Side-chain replacements in a minibinder directed at a DUF1697 domain-containing protein

The binder covers a surface built mainly from loops, with adjoining strand residues, on a DUF1697 domain-containing protein from Intrasporangiaceae. This surface mixes exposed aromatic and aliphatic side chains with polar and charged groups. All structures and effects on binding described here are computed, and none is measured.

Target sequence: MPRYVAFLRAVNVGGRFVRMADLRGALEDAGFGRVETHIQSGNVHVTSRRRSPQAVAGELTEVLSRWAGFEIPAIVRTPAQLHALLEEADALGPLLPGGGARYLALADGDVPEEAAEVLAGWPRAGEAARALTGAVLAELGVDFHRSTLTNARIERITGLTTTWRGIDVVRAVDDRWGEG

Starting binder, a helical protein of 67 residues: RFEEVLEDLKGWYPNNLIDILELAQEKGGENAAEDIVSETIDFVADDAGIDPKEVKKLKEEVIALLR

Predicted complex (target, then binder):
Amino acid sequence: MPRYVAFLRAVNVGGRFVRMADLRGALEDAGFGRVETHIQSGNVHVTSRRRSPQAVAGELTEVLSRWAGFEIPAIVRTPAQLHALLEEADALGPLLPGGGARYLALADGDVPEEAAEVLAGWPRAGEAARALTGAVLAELGVDFHRSTLTNARIERITGLTTTWRGIDVVRAVDDRWGEG
Amino acid sequence: RFEEVLEDLKGWYPNNLIDILELAQEKGGENAAEDIVSETIDFVADDAGIDPKEVKKLKEEVIALLR
Repeated sequence: MPRYVAFLRAVNVGGRFVRMADLRGALEDAGFGRVETHIQSGNVHVTSRRRSPQAVAGELTEVLSRWAGFEIPAIVRTPAQLHALLEEADALGPLLPGGGARYLALADGDVPEEAAEVLAGWPRAGEAARALTGAVLAELGVDFHRSTLTNARIERITGLTTTWRGIDVVRAVDDRWGEG
Repeated sequence: RFEEVLEDLKGWYPNNLIDILELAQEKGGENAAEDIVSETIDFVADDAGIDPKEVKKLKEEVIALLR
């Protein structure tokens, strides 16, 4: 059975609380196999007979949103896509002269070329971005609360739904469920 | 376990800044943003099985990122 890795948007933040055990149970009841979660931010492994990440994302979003009573968008990758994304990120040297903390905004589609150009030309000192396959890499050299390169800004620029993770979280997920 | 949860929460701050500010505006009060983060940490730590004695340290480290 094909394996998929899902990243859930806005779970366990500000009153949208979901116990990981209950989430796993809901997915098992819906017919997903080998359901696992990694930490509380909503990083999920499933198996499904569906043959595309997009079809799995639609099904996960529908099941979880109905079960929870609020919208839970799911962004889905294959284990190979996840590993390849991290290789893309690693192939880029530091985007800022002194480096910075790295984040991935995982997207529900391909970043449009025009959006990629806007992101690559990001004008503000102390922050930088680069479009990757189905994602945006952000590098922040300033304190978090001073950054203007936010998930919401990236969603507006790309027209996509995105969910952010610190890159070390994505590496842990890749170490656990990736295919490299 | 403590370090894994801490890293997850650190990754959330950029991801959720707009949502946190919107909720803080709706709730009102001097420390609305810190209260939202504190509530989130309480839930996450409990769901993760973090020793209650360590939760204060976890909150201190994450809330410091709001400064």

Each mutant is compared with the parent sequence, the best design up to that point. Replacements are always in the binder.

1. Replacing tyrosine 13 with threonine and asparagine 15 with aspartate leaves the ranking about the same. Both lie in the first helix. Thr13 rests against target Phe144, where tyrosine had no stable contact, and Asp15 stays on target Trp164 while adding a hydrogen bond to target Asn151. These additions bring no net benefit, and the parent sequence is retained.

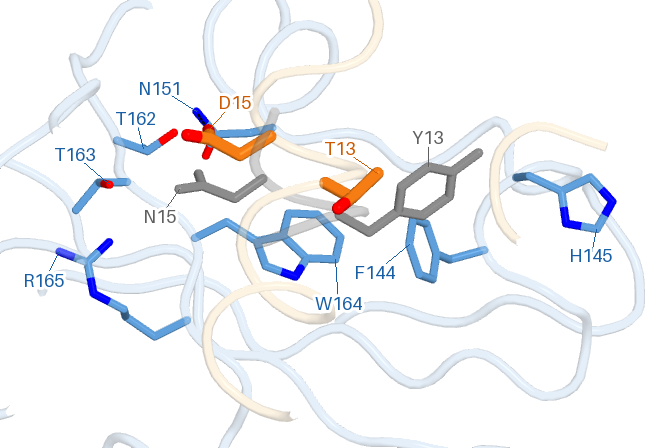
Tyrosine 13 to threonine and asparagine 15 to aspartate near target Phe144, Asn151 and Trp164, with old side chains gray, new ones orange and target residues blue. These views use one predicted model apiece and draw its polar contacts as dashes; the discussion ignores those that don't recur across predictions.

2. The mutant carrying glutamate 4 to lysine ranks level with the parent sequence. Glu4, early in the first helix, only grazes target Ile39, and lysine has no lasting partner, although binder Ile20 now meets target Val13. The position is probably too peripheral for its charge to matter, and the replacement is dropped.

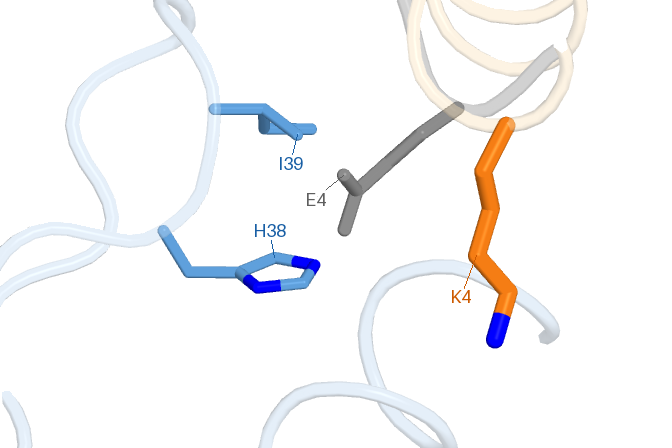
Glutamate 4 to lysine, with target His38 and Ile39.

3. With tyrosine 13 to leucine and proline 14 to aspartate, the modelled interface improves greatly. Neither residue at position 13 holds a contact. Pro14 lay against target Tyr103 and Phe144, whereas Asp14 forms a main-chain hydrogen bond with target Gly166 and touches Val169, despite the like charge of target Asp168 nearby. The binder shifts, bringing its Asn15 against target Ile39 and Ser41 and letting its Trp12 bond to the backbone of target Asn12, while binder Leu23 loses its packing on target Gly14. Proline cannot donate a backbone hydrogen bond, so its removal may permit the new placement, but neither replacement is tested alone. This mutant becomes the parent sequence.

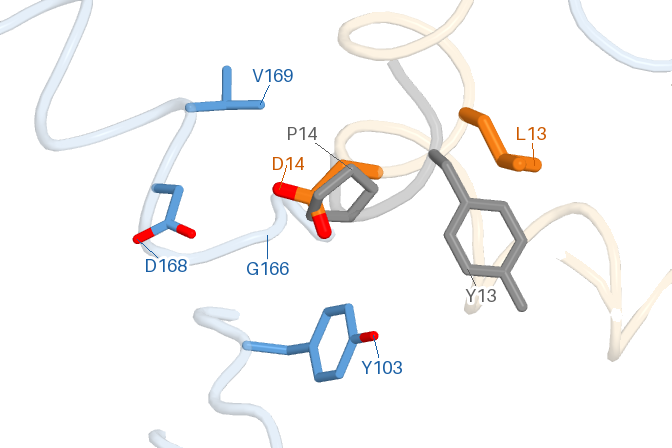
Tyrosine 13 to leucine and proline 14 to aspartate, with target Tyr103, Gly166, Asp168 and Val169 and the old binder laid onto the new pose.

4. Glutamate 39 to phenylalanine with aspartate 47 to tryptophan, both in the second helix, ranks lower. Position 39 contacts target Phe17 as before. Trp47 spreads over target Asn12, Phe17, Val18 and Arg19 but gives up the aspartate's salt bridge to that arginine. Binder Thr40 also loses its bond to the backbone of target Asn12. Added bulk seems a poor exchange for these polar interactions, and the pair is discarded.

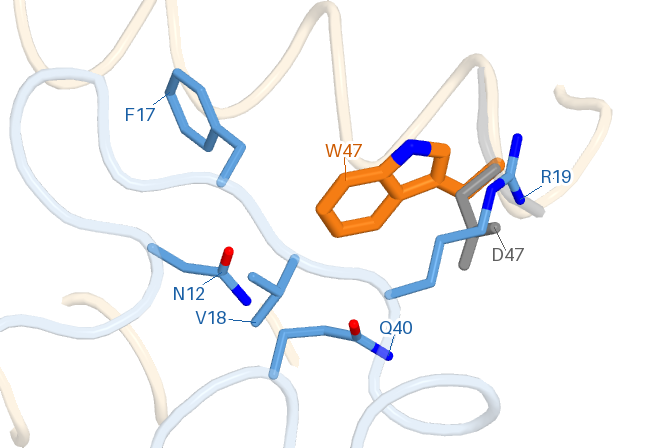
Aspartate 47 to tryptophan, with target Asn12, Phe17, Val18 and Arg19.

5. The modelled interface deteriorates sharply on changing asparagine 15 to glutamine and leucine 65 to valine. Asn15 hydrogen-bonds to target Asn43 and Arg165. Glutamine bonds to target Ser41 and Asn43 but no longer to the arginine, and binder Asp14 loses its link to target Gly166. Position 65, in the third helix, has no regular target contact in either form. Glutamine may be too long for this site, though valine could also disturb the binder's fold. Neither is kept.

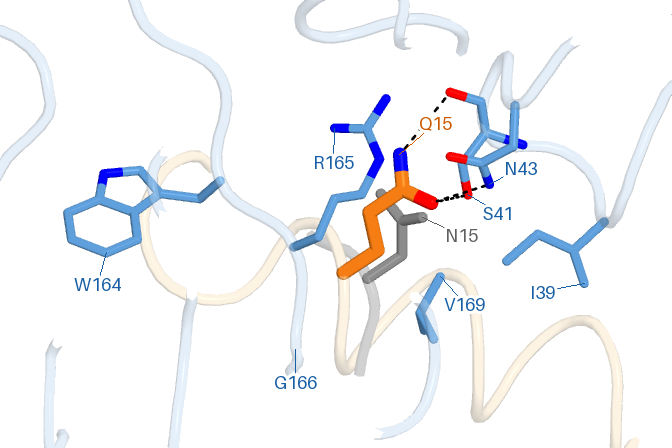
Asparagine 15 to glutamine, with target Ser41, Asn43, Arg165 and Gly166.

6. Leucine 17 to asparagine, combined with isoleucine 18 to glutamate, ranks far lower. In the parent sequence these first-helix residues cover an aromatic patch, Leu17 on target Tyr103 and Phe144, and Ile18 on target Tyr103 and Trp164. Asn17 makes no stable contact, and Glu18 instead meets target Ala152 and forms a salt bridge with Arg156 as the binder moves. The new ion pair apparently cannot make up for leaving the rings, so the parent sequence stands.

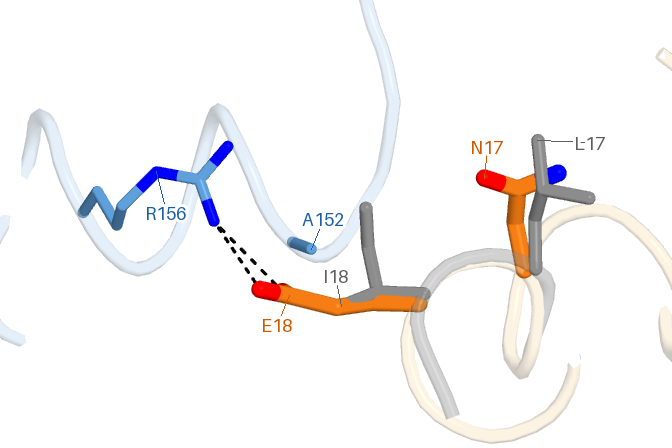
Leucine 17 to asparagine and isoleucine 18 to glutamate, with target Ala152 and Arg156 and the old binder laid onto the new pose.

7. A mutant with aspartate 14 to leucine and valine 44 to alanine falls far below the parent sequence. Leu14 abandons target Gly166 for the hydrophobic group of Tyr103, Leu140, Phe144 and Trp164, while position 44 remains against target Gln40. The binder is displaced, and its Asn15 parts from target Ile39, Ser41 and Asn43. Leucine may draw the helix into a less favorable placement, although a cost from alanine cannot be excluded. Both are set aside.

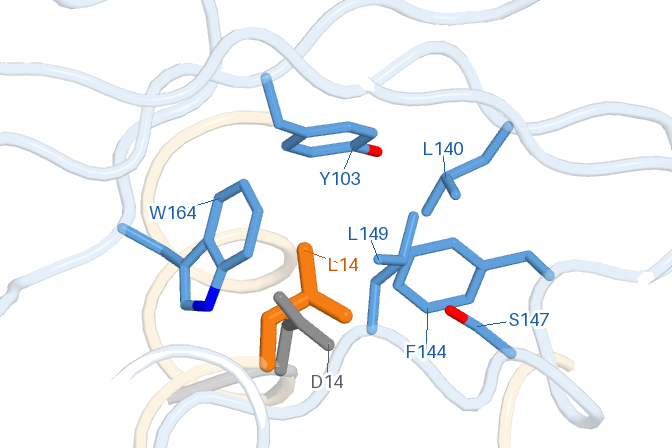
Aspartate 14 to leucine, with target Tyr103, Leu140, Phe144 and Trp164 and the old binder laid onto the new pose.

8. Aspartate 8 to glutamate together with aspartate 19 to asparagine makes the modelled interface deteriorate markedly. In the first helix, position 8 trades packing against target Ile39 for a hydrogen bond to target Gln40. Asn19 only brushes target Asn151, to which Asp19 was hydrogen-bonded. That lost bond may contribute, but such modest changes do not fully explain the drop. The mutant is not carried forward.

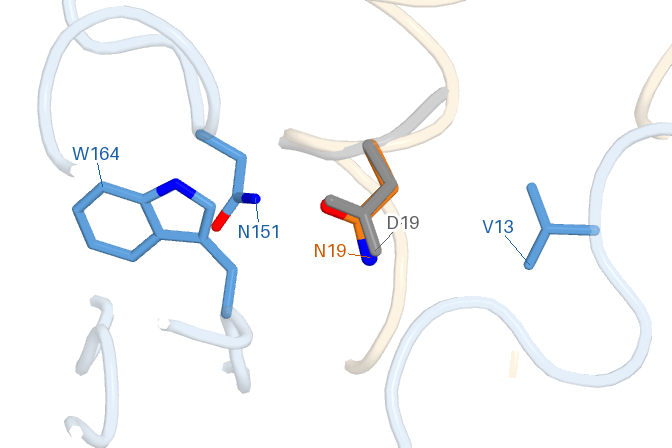
Aspartate 19 to asparagine, with target Val13, Asn151 and Trp164.

9. Changing leucine 17 to lysine has no appreciable effect on rank. Lysine lies against target Tyr103 and Phe144 just as leucine does, presumably through the hydrocarbon part of its side chain. The position thus tolerates a charge when ring contact persists. The parent sequence keeps leucine.

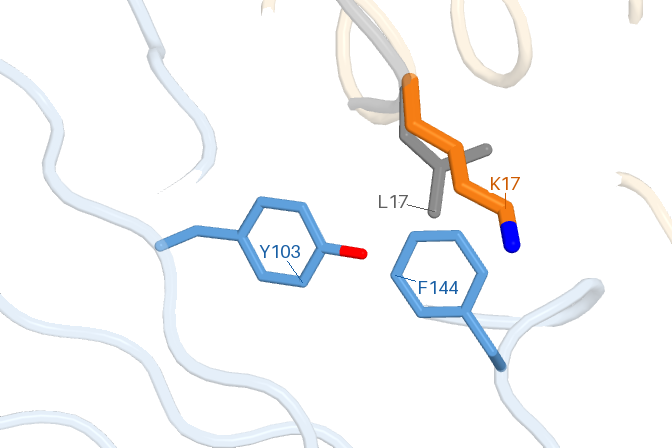
Leucine 17 to lysine, with target Tyr103 and Phe144.

10. The combination of aspartate 14 to serine and phenylalanine 43 to leucine ranks lower. Ser14 preserves the main-chain bond to target Gly166 and replaces the like-charge encounter with target Asp168 by a hydrogen bond, though it leaves Val169. In the second helix, Phe43 spanned target Phe17, Val18 and Arg19, whereas leucine reaches only Phe17. Binder Thr40 and Glu22 also lose bonds to the target backbone. Reduced coverage at position 43 is a plausible but unproven cause, and neither replacement is adopted.

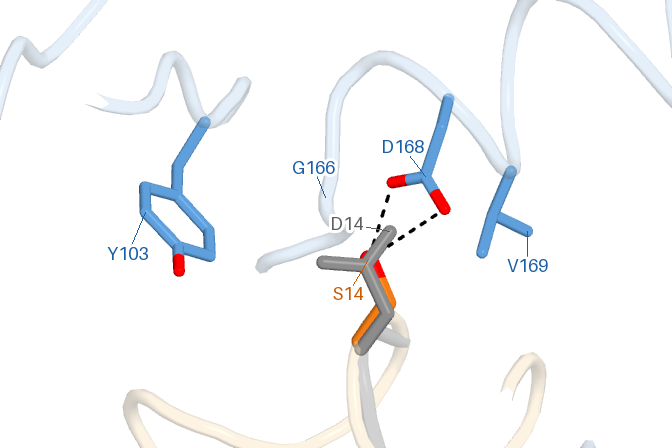
Aspartate 14 to serine, with target Gly166, Asp168 and Val169.

11. Tryptophan 12 to phenylalanine gives an essentially unchanged ranking. In the first helix, tryptophan contacts target Val13 and Gln40 and hydrogen-bonds to the backbone of target Asn12. Phenylalanine cannot make that bond but sits against both Asn12 and Val13, suggesting that an aromatic ring is sufficient here. Tryptophan stays in the parent sequence.

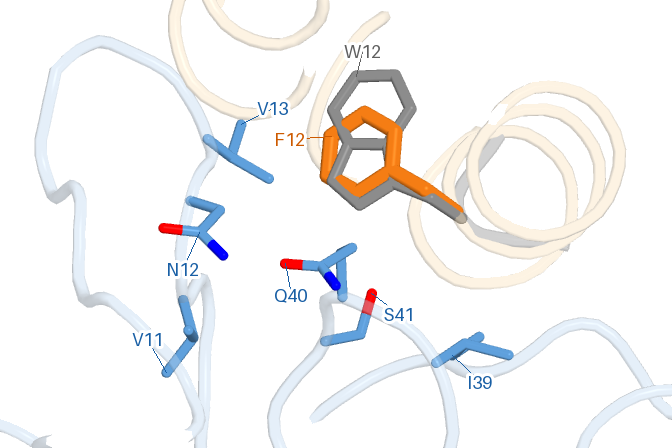
Tryptophan 12 to phenylalanine, with target Asn12, Val13 and Gln40.

12. On replacing leucine 23 with glutamate and glutamate 39 with aspartate, the modelled interface deteriorates. Leu23, in the first helix, only skims target Val13 and Gly14, and glutamate gains a salt bridge to target Arg16. The shorter Asp39, however, nearly loses touch with target Phe17. An exposed ion pair may be worth little against the lost packing, and the pair is dropped.

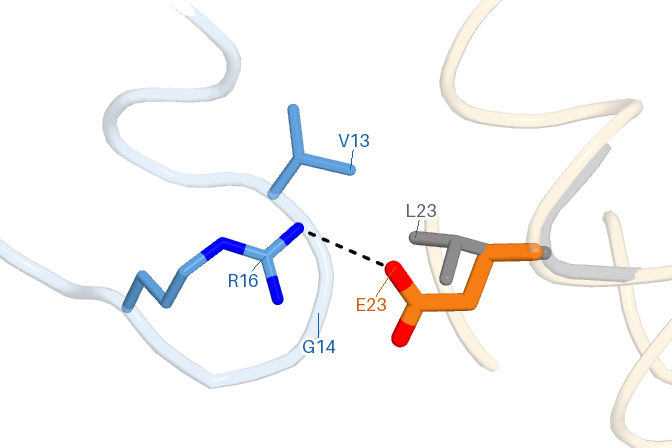
Leucine 23 to glutamate, with target Val13, Gly14 and Arg16.

13. Asparagine 15 to aspartate with leucine 17 to proline ranks about as high as the parent sequence. Asp15 keeps the hydrogen bond to target Asn43, adds bonds to target Ser41 and the Gly166 backbone, and forms a salt bridge with target Arg165. Pro17 still touches target Tyr103 and Phe144, but proline tends to strain a helix, so a gain and a cost may be cancelling. The parent sequence is unchanged.

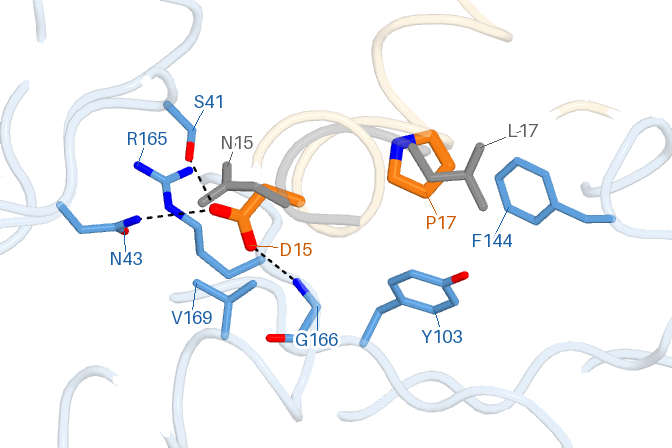
Asparagine 15 to aspartate and leucine 17 to proline, with target Ser41, Asn43, Tyr103, Phe144 and Arg165.

14. The mutant with leucine 66 to lysine ranks much lower. Leu66, near the end of the third helix, makes a backbone hydrogen bond to target His145, whereas Lys66 has no persistent contact. Binder Asp8 also leaves target Ile39. Lysine has the same backbone groups, so the effect is probably indirect, perhaps through looser packing of the binder's helices. Leucine is retained.

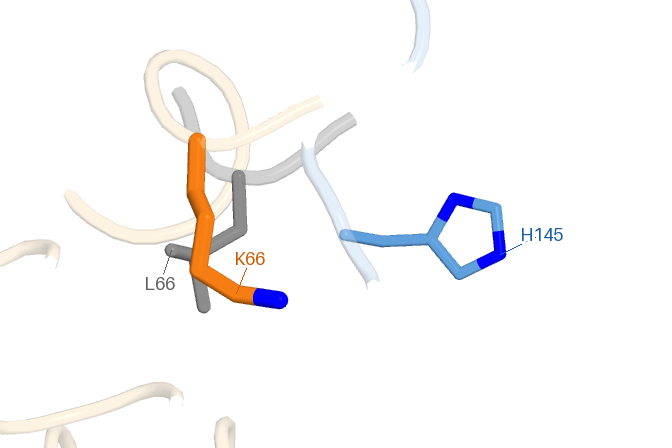
Leucine 66 to lysine, with target His145.

15. When asparagine 15 to aspartate is made alone, the modelled interface improves greatly. The neutral amide bonded to target Asn43 and Arg165. The similarly sized carboxylate forms a salt bridge with that arginine and hydrogen-bonds to target Ser41, Asn43 and the Gly166 backbone. Binder Ile18 gains contact with target Leu140, while binder Asp14 releases target Gly166 and Val169. The result suggests that proline masked the benefit in mutant 13. In mutant 1, before the binder shifted, the same aspartate faced target Asn151 and Trp164, which probably explains the lack of gain there. This replacement is kept.

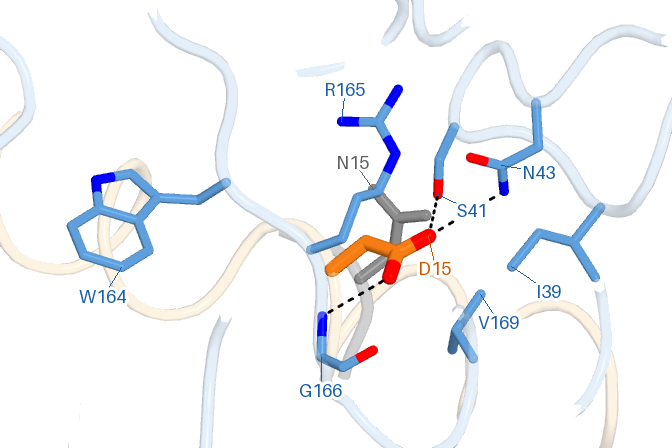
Asparagine 15 to aspartate, with target Ser41, Asn43, Arg165, Gly166 and Val169.

Mutant 15 is the best design overall. It differs from the start by Leu13, Asp14 and Asp15, ranks far higher, and has a confidently predicted interface.

Final sequence: RFEEVLEDLKGWLDDNLIDILELAQEKGGENAAEDIVSETIDFVADDAGIDPKEVKKLKEEVIALLR

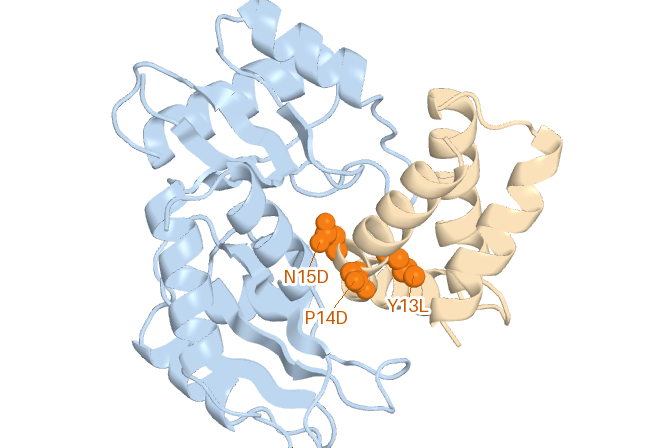
The final complex, with the target pale blue, the binder pale orange and side chains that differ from the start as orange spheres.

The predictions favor a binder whose first helix places a short acidic side chain, Asp15, among target Ser41, Asn43, Arg165 and Gly166. The placement that allows this arises with binder Leu13 and Asp14. Alongside, target Tyr103, Leu140, Phe144 and Trp164 are best covered by hydrocarbon from binder positions 17 and 18, with leucine or lysine acceptable at 17 and isoleucine retained at 18. Either tryptophan or phenylalanine serves at binder position 12 against target Val13, and binder Asp19 supplies a hydrogen bond to target Asn151. The favored second helix lays Phe43 across target Phe17, Val18 and Arg19 and pairs Asp46 and Asp47 with that arginine, while the third keeps Leu66 beside target His145.

The predictions argue against lysine at binder position 66 and, by inference, proline at 17. On the weaker evidence of paired replacements, they also disfavor leucine at 14, glutamine at 15, a smaller side chain at 43, a bulky ring in place of Asp47, and peripheral salt bridges gained at the expense of packing on the target's aromatic rings.